# Editing a minibinder against a Nitrosocosmicus UspA-family protein

The target is a UspA-family nucleotide-binding protein from Nitrosocosmicus.

Target sequence: MKILALVDGSEHSLKALDYLIQLLNQFGSSQNTSKNNTKNNPEIIILNVLPTFHTPSGIKTEIKSIKDNKSISLDEYTNKVKETIKTEWIKNLEELKTKYEKTGFRTRTKILKGSHSSRYIAYSIIKFVDDQRVDLIVLGSVGLGGISKNRALGSVTRNLAEISTCPVLIVP

Starting binder: MSNLLDLEAIIPDDGSKDGLKKFLLLARFLDYLLEEQKIARKDVKINKRVIYKDGKKIYVITIEKN

All structures and binding effects here are predictions from modelled interfaces, not measurements.

## Round 1

The binder receives N3→Y, I10→W and L25→M. Its I10 forms backbone hydrogen bonds with target T61 and E62, while N3 grazes target K67 and L25 grazes target P56 and I59. The variant's predicted affinity is maintained, and the starting binder remains the parent sequence.

W10 keeps only the T61 bond, and Y3 and M25 merely brush the target. The new side chains seem to find little to grip.

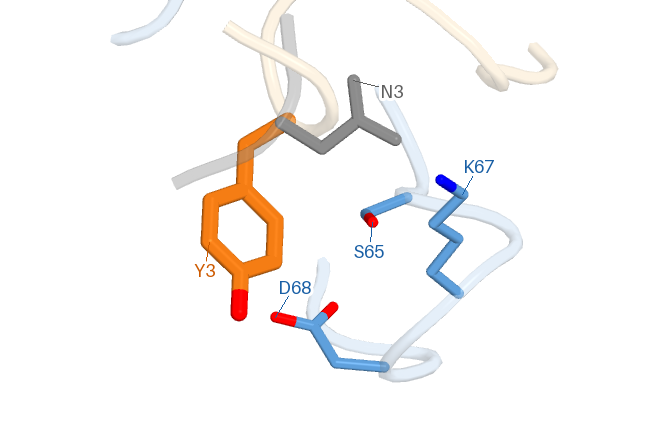
Binder N3→Y near target S65, K67 and D68, with the old side chain gray, the new one orange and target residues blue. Dashes in these pictures mark polar contacts in a single prediction; a bond that most other predictions lack is treated as absent in the text.

## Round 2

D6→L replaces an aspartate in the binder's first strand that pairs backbones with target I66 and forms a salt bridge with target K67. The edit is expected to weaken binding and is dropped.

L6 keeps the backbone bond and rests against I66, but this nonpolar contact apparently cannot replace the charge pair.

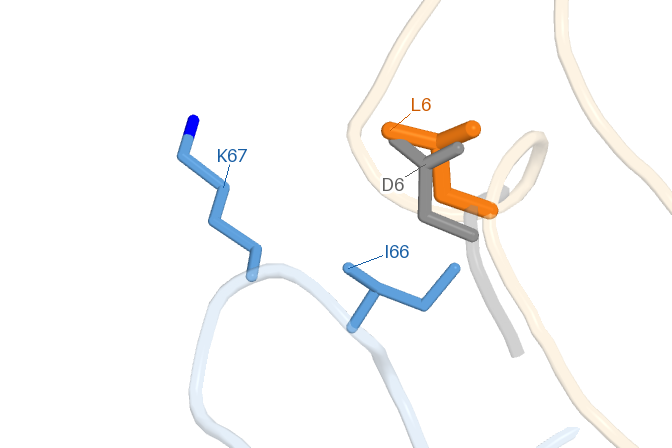
Binder D6→L beside target I66 and K67.

## Round 3

This round combines I11→L, F29→V and E64→A. Binder I11 touches target I59, binder E64 touches target I66, and the helix residue F29 lies against target F53, H54, T55, P56, L74 and T78. Within the binder, these changes decrease predicted affinity.

L11 still meets I59, but V29 reaches only P56 and L74, and A64 makes no lasting contact. Losing the broad aromatic ring is a plausible cause, though it is not tested alone.

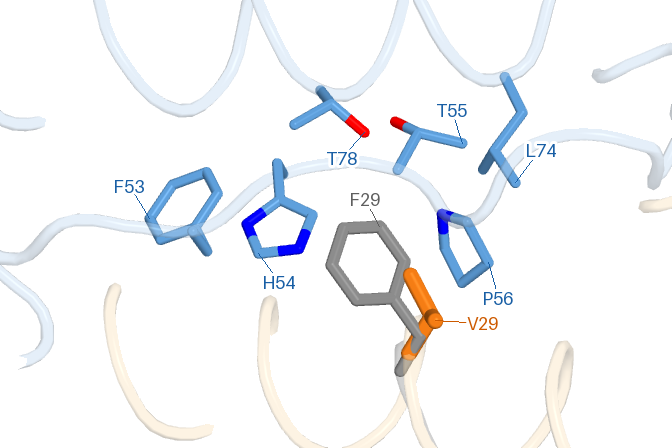
Binder F29→V among target F53, H54, T55, P56, L74 and T78.

## Round 4

L30→I alters a binder helix residue resting on target Y77. I63→H and E64→K alter the binder's third strand, where I63 skims target I66 and E64 leans on it. The modelled interaction loses much strength against the parent sequence.

H63 and K64 touch the target much as before, while I30 loses Y77. Isoleucine's branching near the backbone may spoil that fit, although the charge reversal could also contribute.

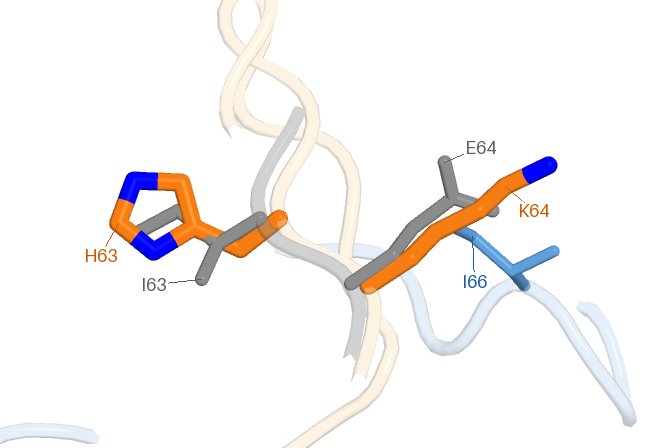
Binder E64→K and I63→H next to target I66.

## Round 5

The edits are N3→E, L7→K and A40→F. In the binder, N3 grazes target K67, L7 lies on target I63 and Y77, and the loop residue A40 has no stable contact. Edited this way, the binder is predicted to bind more strongly, and it becomes the parent sequence.

F40 now covers V81, T84 and I85 on a target helix. K7 keeps leucine's partners and adds target S65, while E3 brushes T84. The added hydrophobic burial probably helps, and lysine's long carbon chain can stand in for leucine, but the credit cannot be divided.

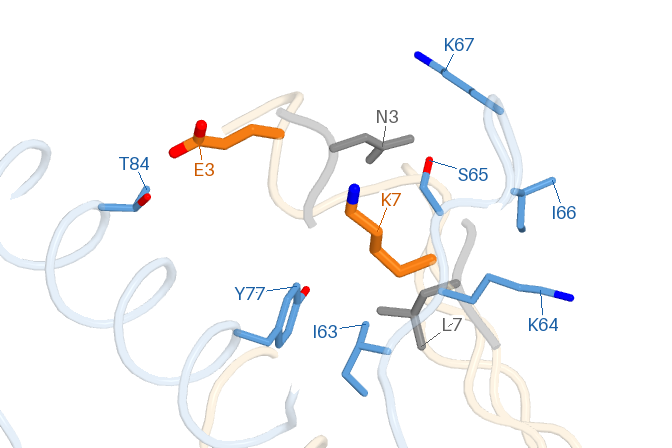
Binder L7→K and N3→E with target I63 through K67, Y77 and T84.

## Round 6

K7→D, A9→V and L25→Q come together. Binder K7 contacts target I63, S65 and Y77, A9 skims target T61 through I63, and L25 rests on target I59. With these edits, predicted affinity falls sharply.

The binder shifts its pose: D7 meets target K67 and V9 meets target I66, while Q25 stays on I59. Binder D6 loses its backbone bond to I66, suggesting that disturbed strand pairing underlies the loss.

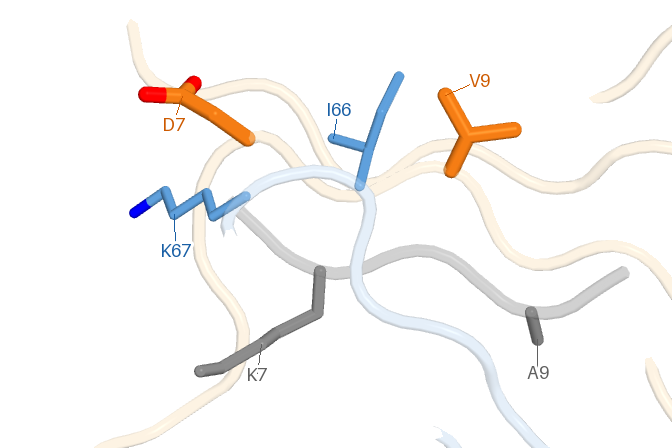
Binder K7→D and A9→V near target I66 and K67, with the old binder laid onto the new pose.

## Round 7

The binder takes K7→R, E8→D and K38→M. Its K7 lies on target I63, S65 and Y77, and K38 on target G9 and L144. Its E8 touches target I66 and holds target K64 by a backbone bond and a salt bridge. The variant's computed affinity is about unchanged, so the parent sequence stays.

R7 adds contact with K64, and M38 moves to target V81 and I85. The shorter D8 keeps the backbone bond but not the salt bridge. Gains may offset losses, or preserving the charges at 7 and 8 may suffice.

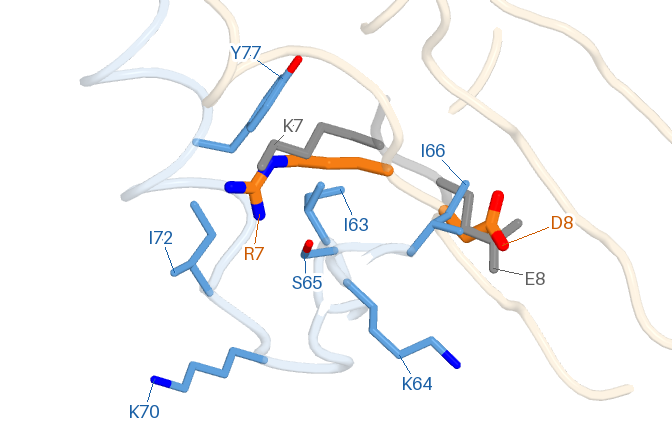
Binder K7→R and E8→D with target I63 through I66, K70, I72 and Y77.

## Round 8

E8→V removes the binder glutamate that pairs with target K64 and touches target I66. It is expected to weaken binding.

V8 retains the backbone bond and contacts both residues, so the missing negative charge is the likely cost.

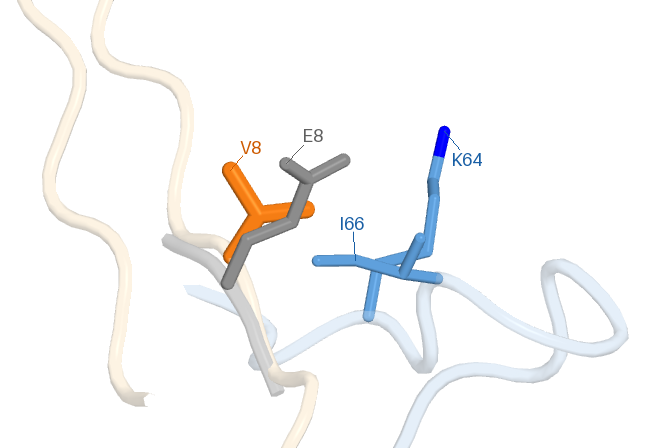
Binder E8→V beside target K64 and I66.

## Round 9

R41→L changes a binder loop residue with no persistent target contact. The change decreases the binder's predicted affinity.

L41 only grazes target V81, T84 and I85. Binder F40 gains target E88, W89 and N92, while binder K7 and L34 lose target Y77. The loop may gain its contacts at the expense of more useful ones.

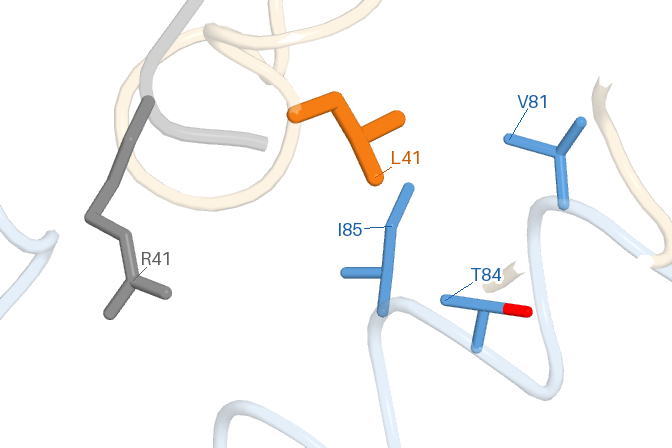
Binder R41→L near target V81, T84 and I85, with the old binder laid onto the new pose.

## Round 10

L4→K puts a charge in the binder's opening loop, where leucine sits against target Y77, K80, V81 and T84 and hydrogen-bonds to Y77 through its backbone. The modelled interaction is far weaker than that of the parent sequence.

K4 holds none of these contacts, and binder D6 loses its salt bridge to target K67. Lysine probably suits neither the largely nonpolar patch nor the positive K80 nearby.

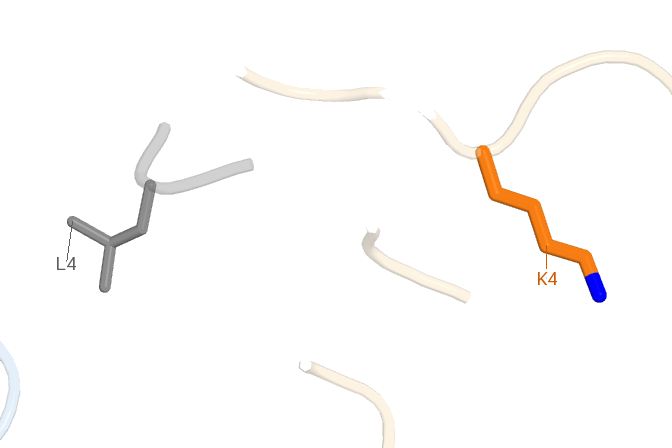
Binder L4→K, with the old binder laid onto the new pose and no target residue close enough to draw.

## Round 11

The edits are M1→A, L4→Y and I39→R. Binder M1 brushes target T84, L4 occupies the patch around target V81, and I39 lies against target I85, E88 and W89. So edited, the binder is predicted to bind less strongly.

A1 has no lasting contact, Y4 keeps leucine's partners except target K80, and R39 turns to target G9 and L144. Charge at 39 or bulk at 4 could each fit poorly against the target helix.

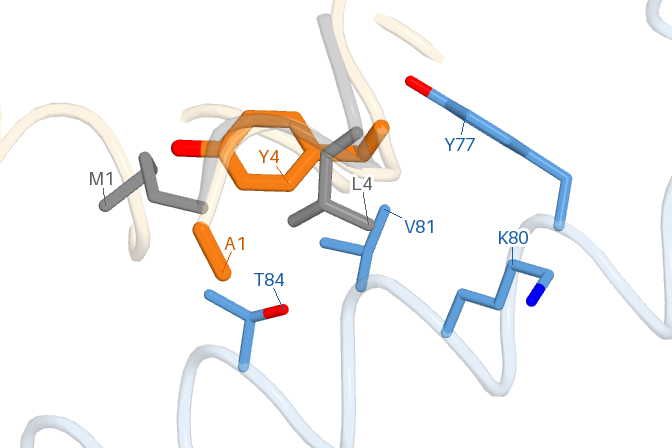
Binder L4→Y and M1→A with target Y77, K80, V81 and T84.

## Round 12

K7→Q neutralizes the binder lysine lying across target I63, S65 and Y77. Through this single edit, computed affinity falls steeply.

Q7 keeps I63 and S65 and adds a hydrogen bond to the S65 backbone, but loses Y77. Leucine, lysine and arginine all reach that ring, whereas glutamine and aspartate do not, so reaching it appears more valuable than the extra bond.

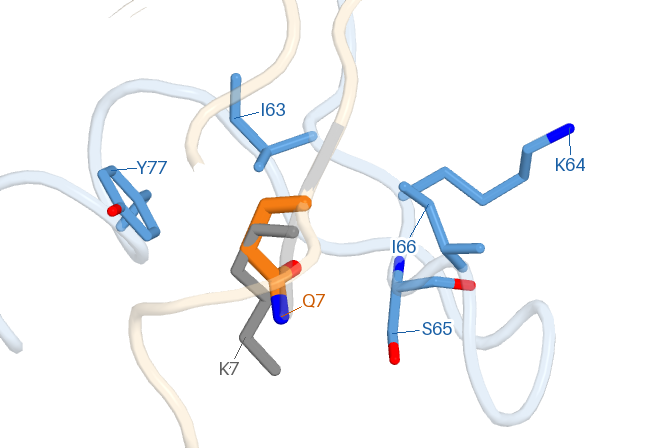
Binder K7→Q with target I63 through I66 and Y77.

## Round 13

L4→V shortens the binder side chain that touches target Y77, K80, V81 and T84. The variant's predicted affinity increases, and it becomes the parent sequence.

V4 keeps the backbone bond to Y77, with packing limited to V81 and T84. The contacts alone do not explain the gain; a compact hydrophobic residue may simply settle more easily here.

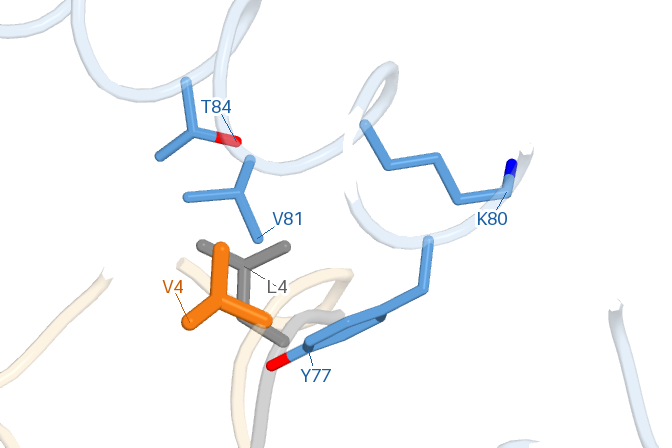
Binder L4→V against target Y77, K80, V81 and T84.

## Round 14

This round joins E8→G, I10→K and L25→I. Binder E8 engages target K64 and I66, I10 skims target T61 and K64, and L25 touches target I59. The combination is expected to weaken binding.

G8 keeps only its backbone bond, K10 hardly reaches T61, and I25 adds target P56. Losing glutamate's charge and packing is a likely contributor, in line with round 8.

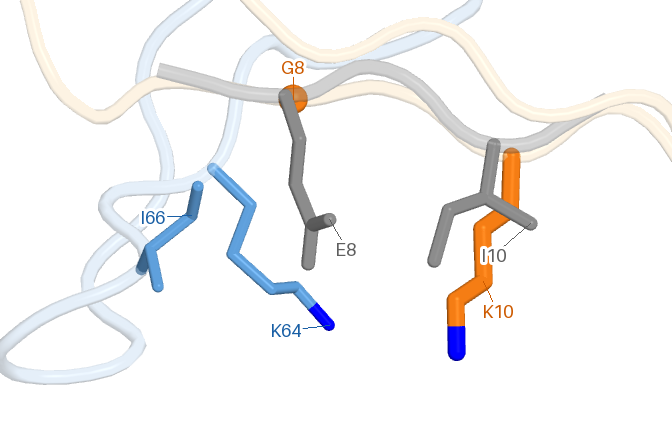
Binder E8→G and I10→K near target K64 and I66.

## Round 15

E8→I places a branched hydrocarbon where the binder's glutamate forms a salt bridge with target K64 and touches target I66. The change greatly decreases predicted affinity.

I8 preserves the backbone bond and packing but not the salt bridge, and binder E3 also loses its bridge to target K80. As with valine, nonpolar contact seems a poor substitute for an acid.

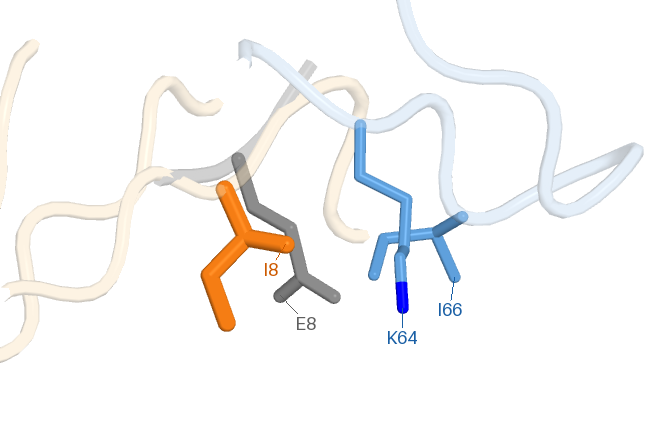
Binder E8→I beside target K64 and I66.

## Round 16

The binder receives V4→S, F29→L and Y32→Q. Its V4 rests on target V81 and T84, and F29 on target F53, T55, P56 and L74. Its Y32 touches F53 and hydrogen-bonds to the target's T52 backbone. The modelled interaction loses a great deal of strength against the parent sequence.

S4 contacts only target Y77, L29 retains just P56 and L74, and Q32 keeps F53 without the T52 bond. Less nonpolar coverage at several sites probably adds up, though no edit is isolated.

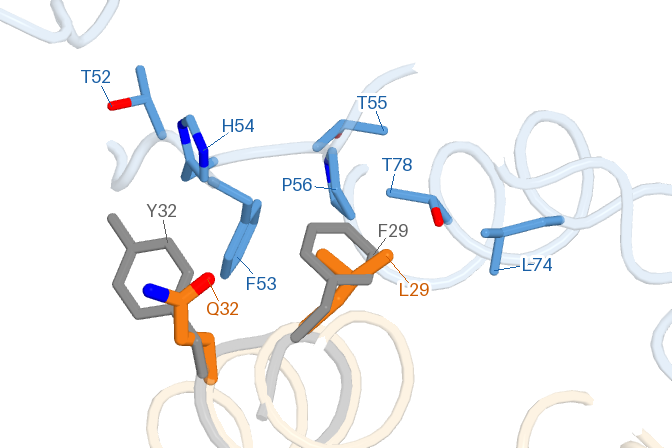
Binder F29→L and Y32→Q with target T52 through P56, L74 and T78.

## Round 17

The edits are A9→V, L33→I and E36→D. Binder A9 skims target T61 through I63, L33 lies on target F53, Y77, T78 and V81, and E36 grazes target L144. With these edits the binder is predicted to bind about as strongly, and the parent sequence stays.

V9 settles against I63, I33 keeps only F53 and V81, and D36 has no stable contact. Closer strand packing may balance the reduced helix contact.

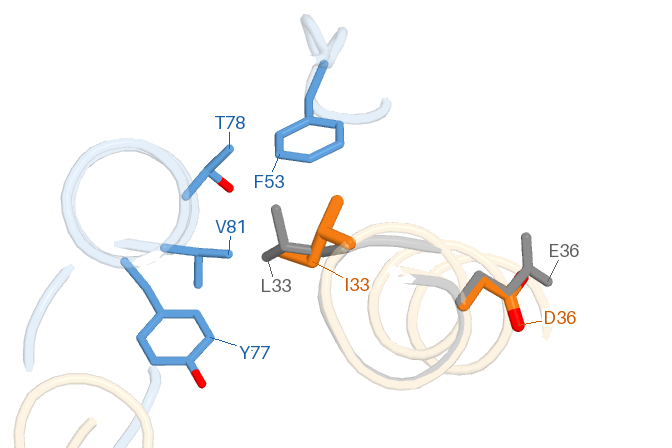
Binder L33→I and E36→D with target F53, Y77, T78 and V81.

## The resulting design

The best design carries N3→E, L4→V, L7→K and A40→F, and is predicted to bind far better than the starting binder, with a confidently modelled interface.

Final binder: MSEVLDKEAIIPDDGSKDGLKKFLLLARFLDYLLEEQKIFRKDVKINKRVIYKDGKKIYVITIEKN

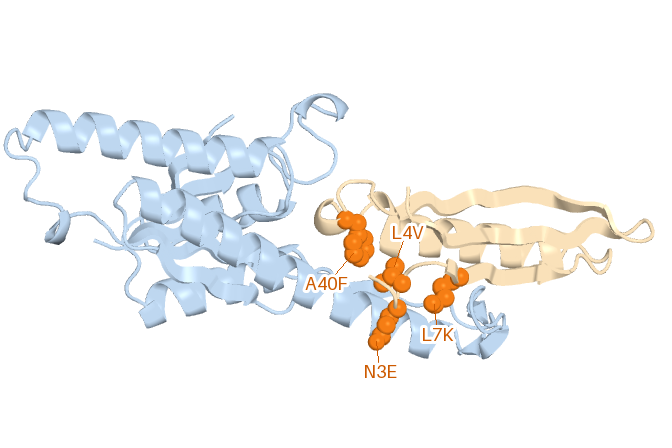
The whole final complex, with the target pale blue, the binder pale orange and side chains that differ from the start as orange spheres.

## What this target wants from a binder

The predictions favor a binder strand that pairs backbones with target K64 and I66, with acids at binder positions 6 and 8 facing target K67 and K64. Between them, position 7 does best with a long side chain, such as lysine or arginine, that reaches target Y77.

Along the target helix bearing V81, T84 and I85, they favor a compact hydrophobic residue at binder position 4. Binder I39 and F40 cover more of that helix, L30 and L33 meet target Y77, and the aromatic F29 and Y32 cover the region around target F53. Support for these six comes only from combined edits.

The predictions disfavor nonpolar replacements at binder positions 6 and 8, glutamine at 7, lysine at 4 and leucine at 41. Aspartate at 7 and smaller side chains at 29 also appear only in variants predicted to bind more weakly.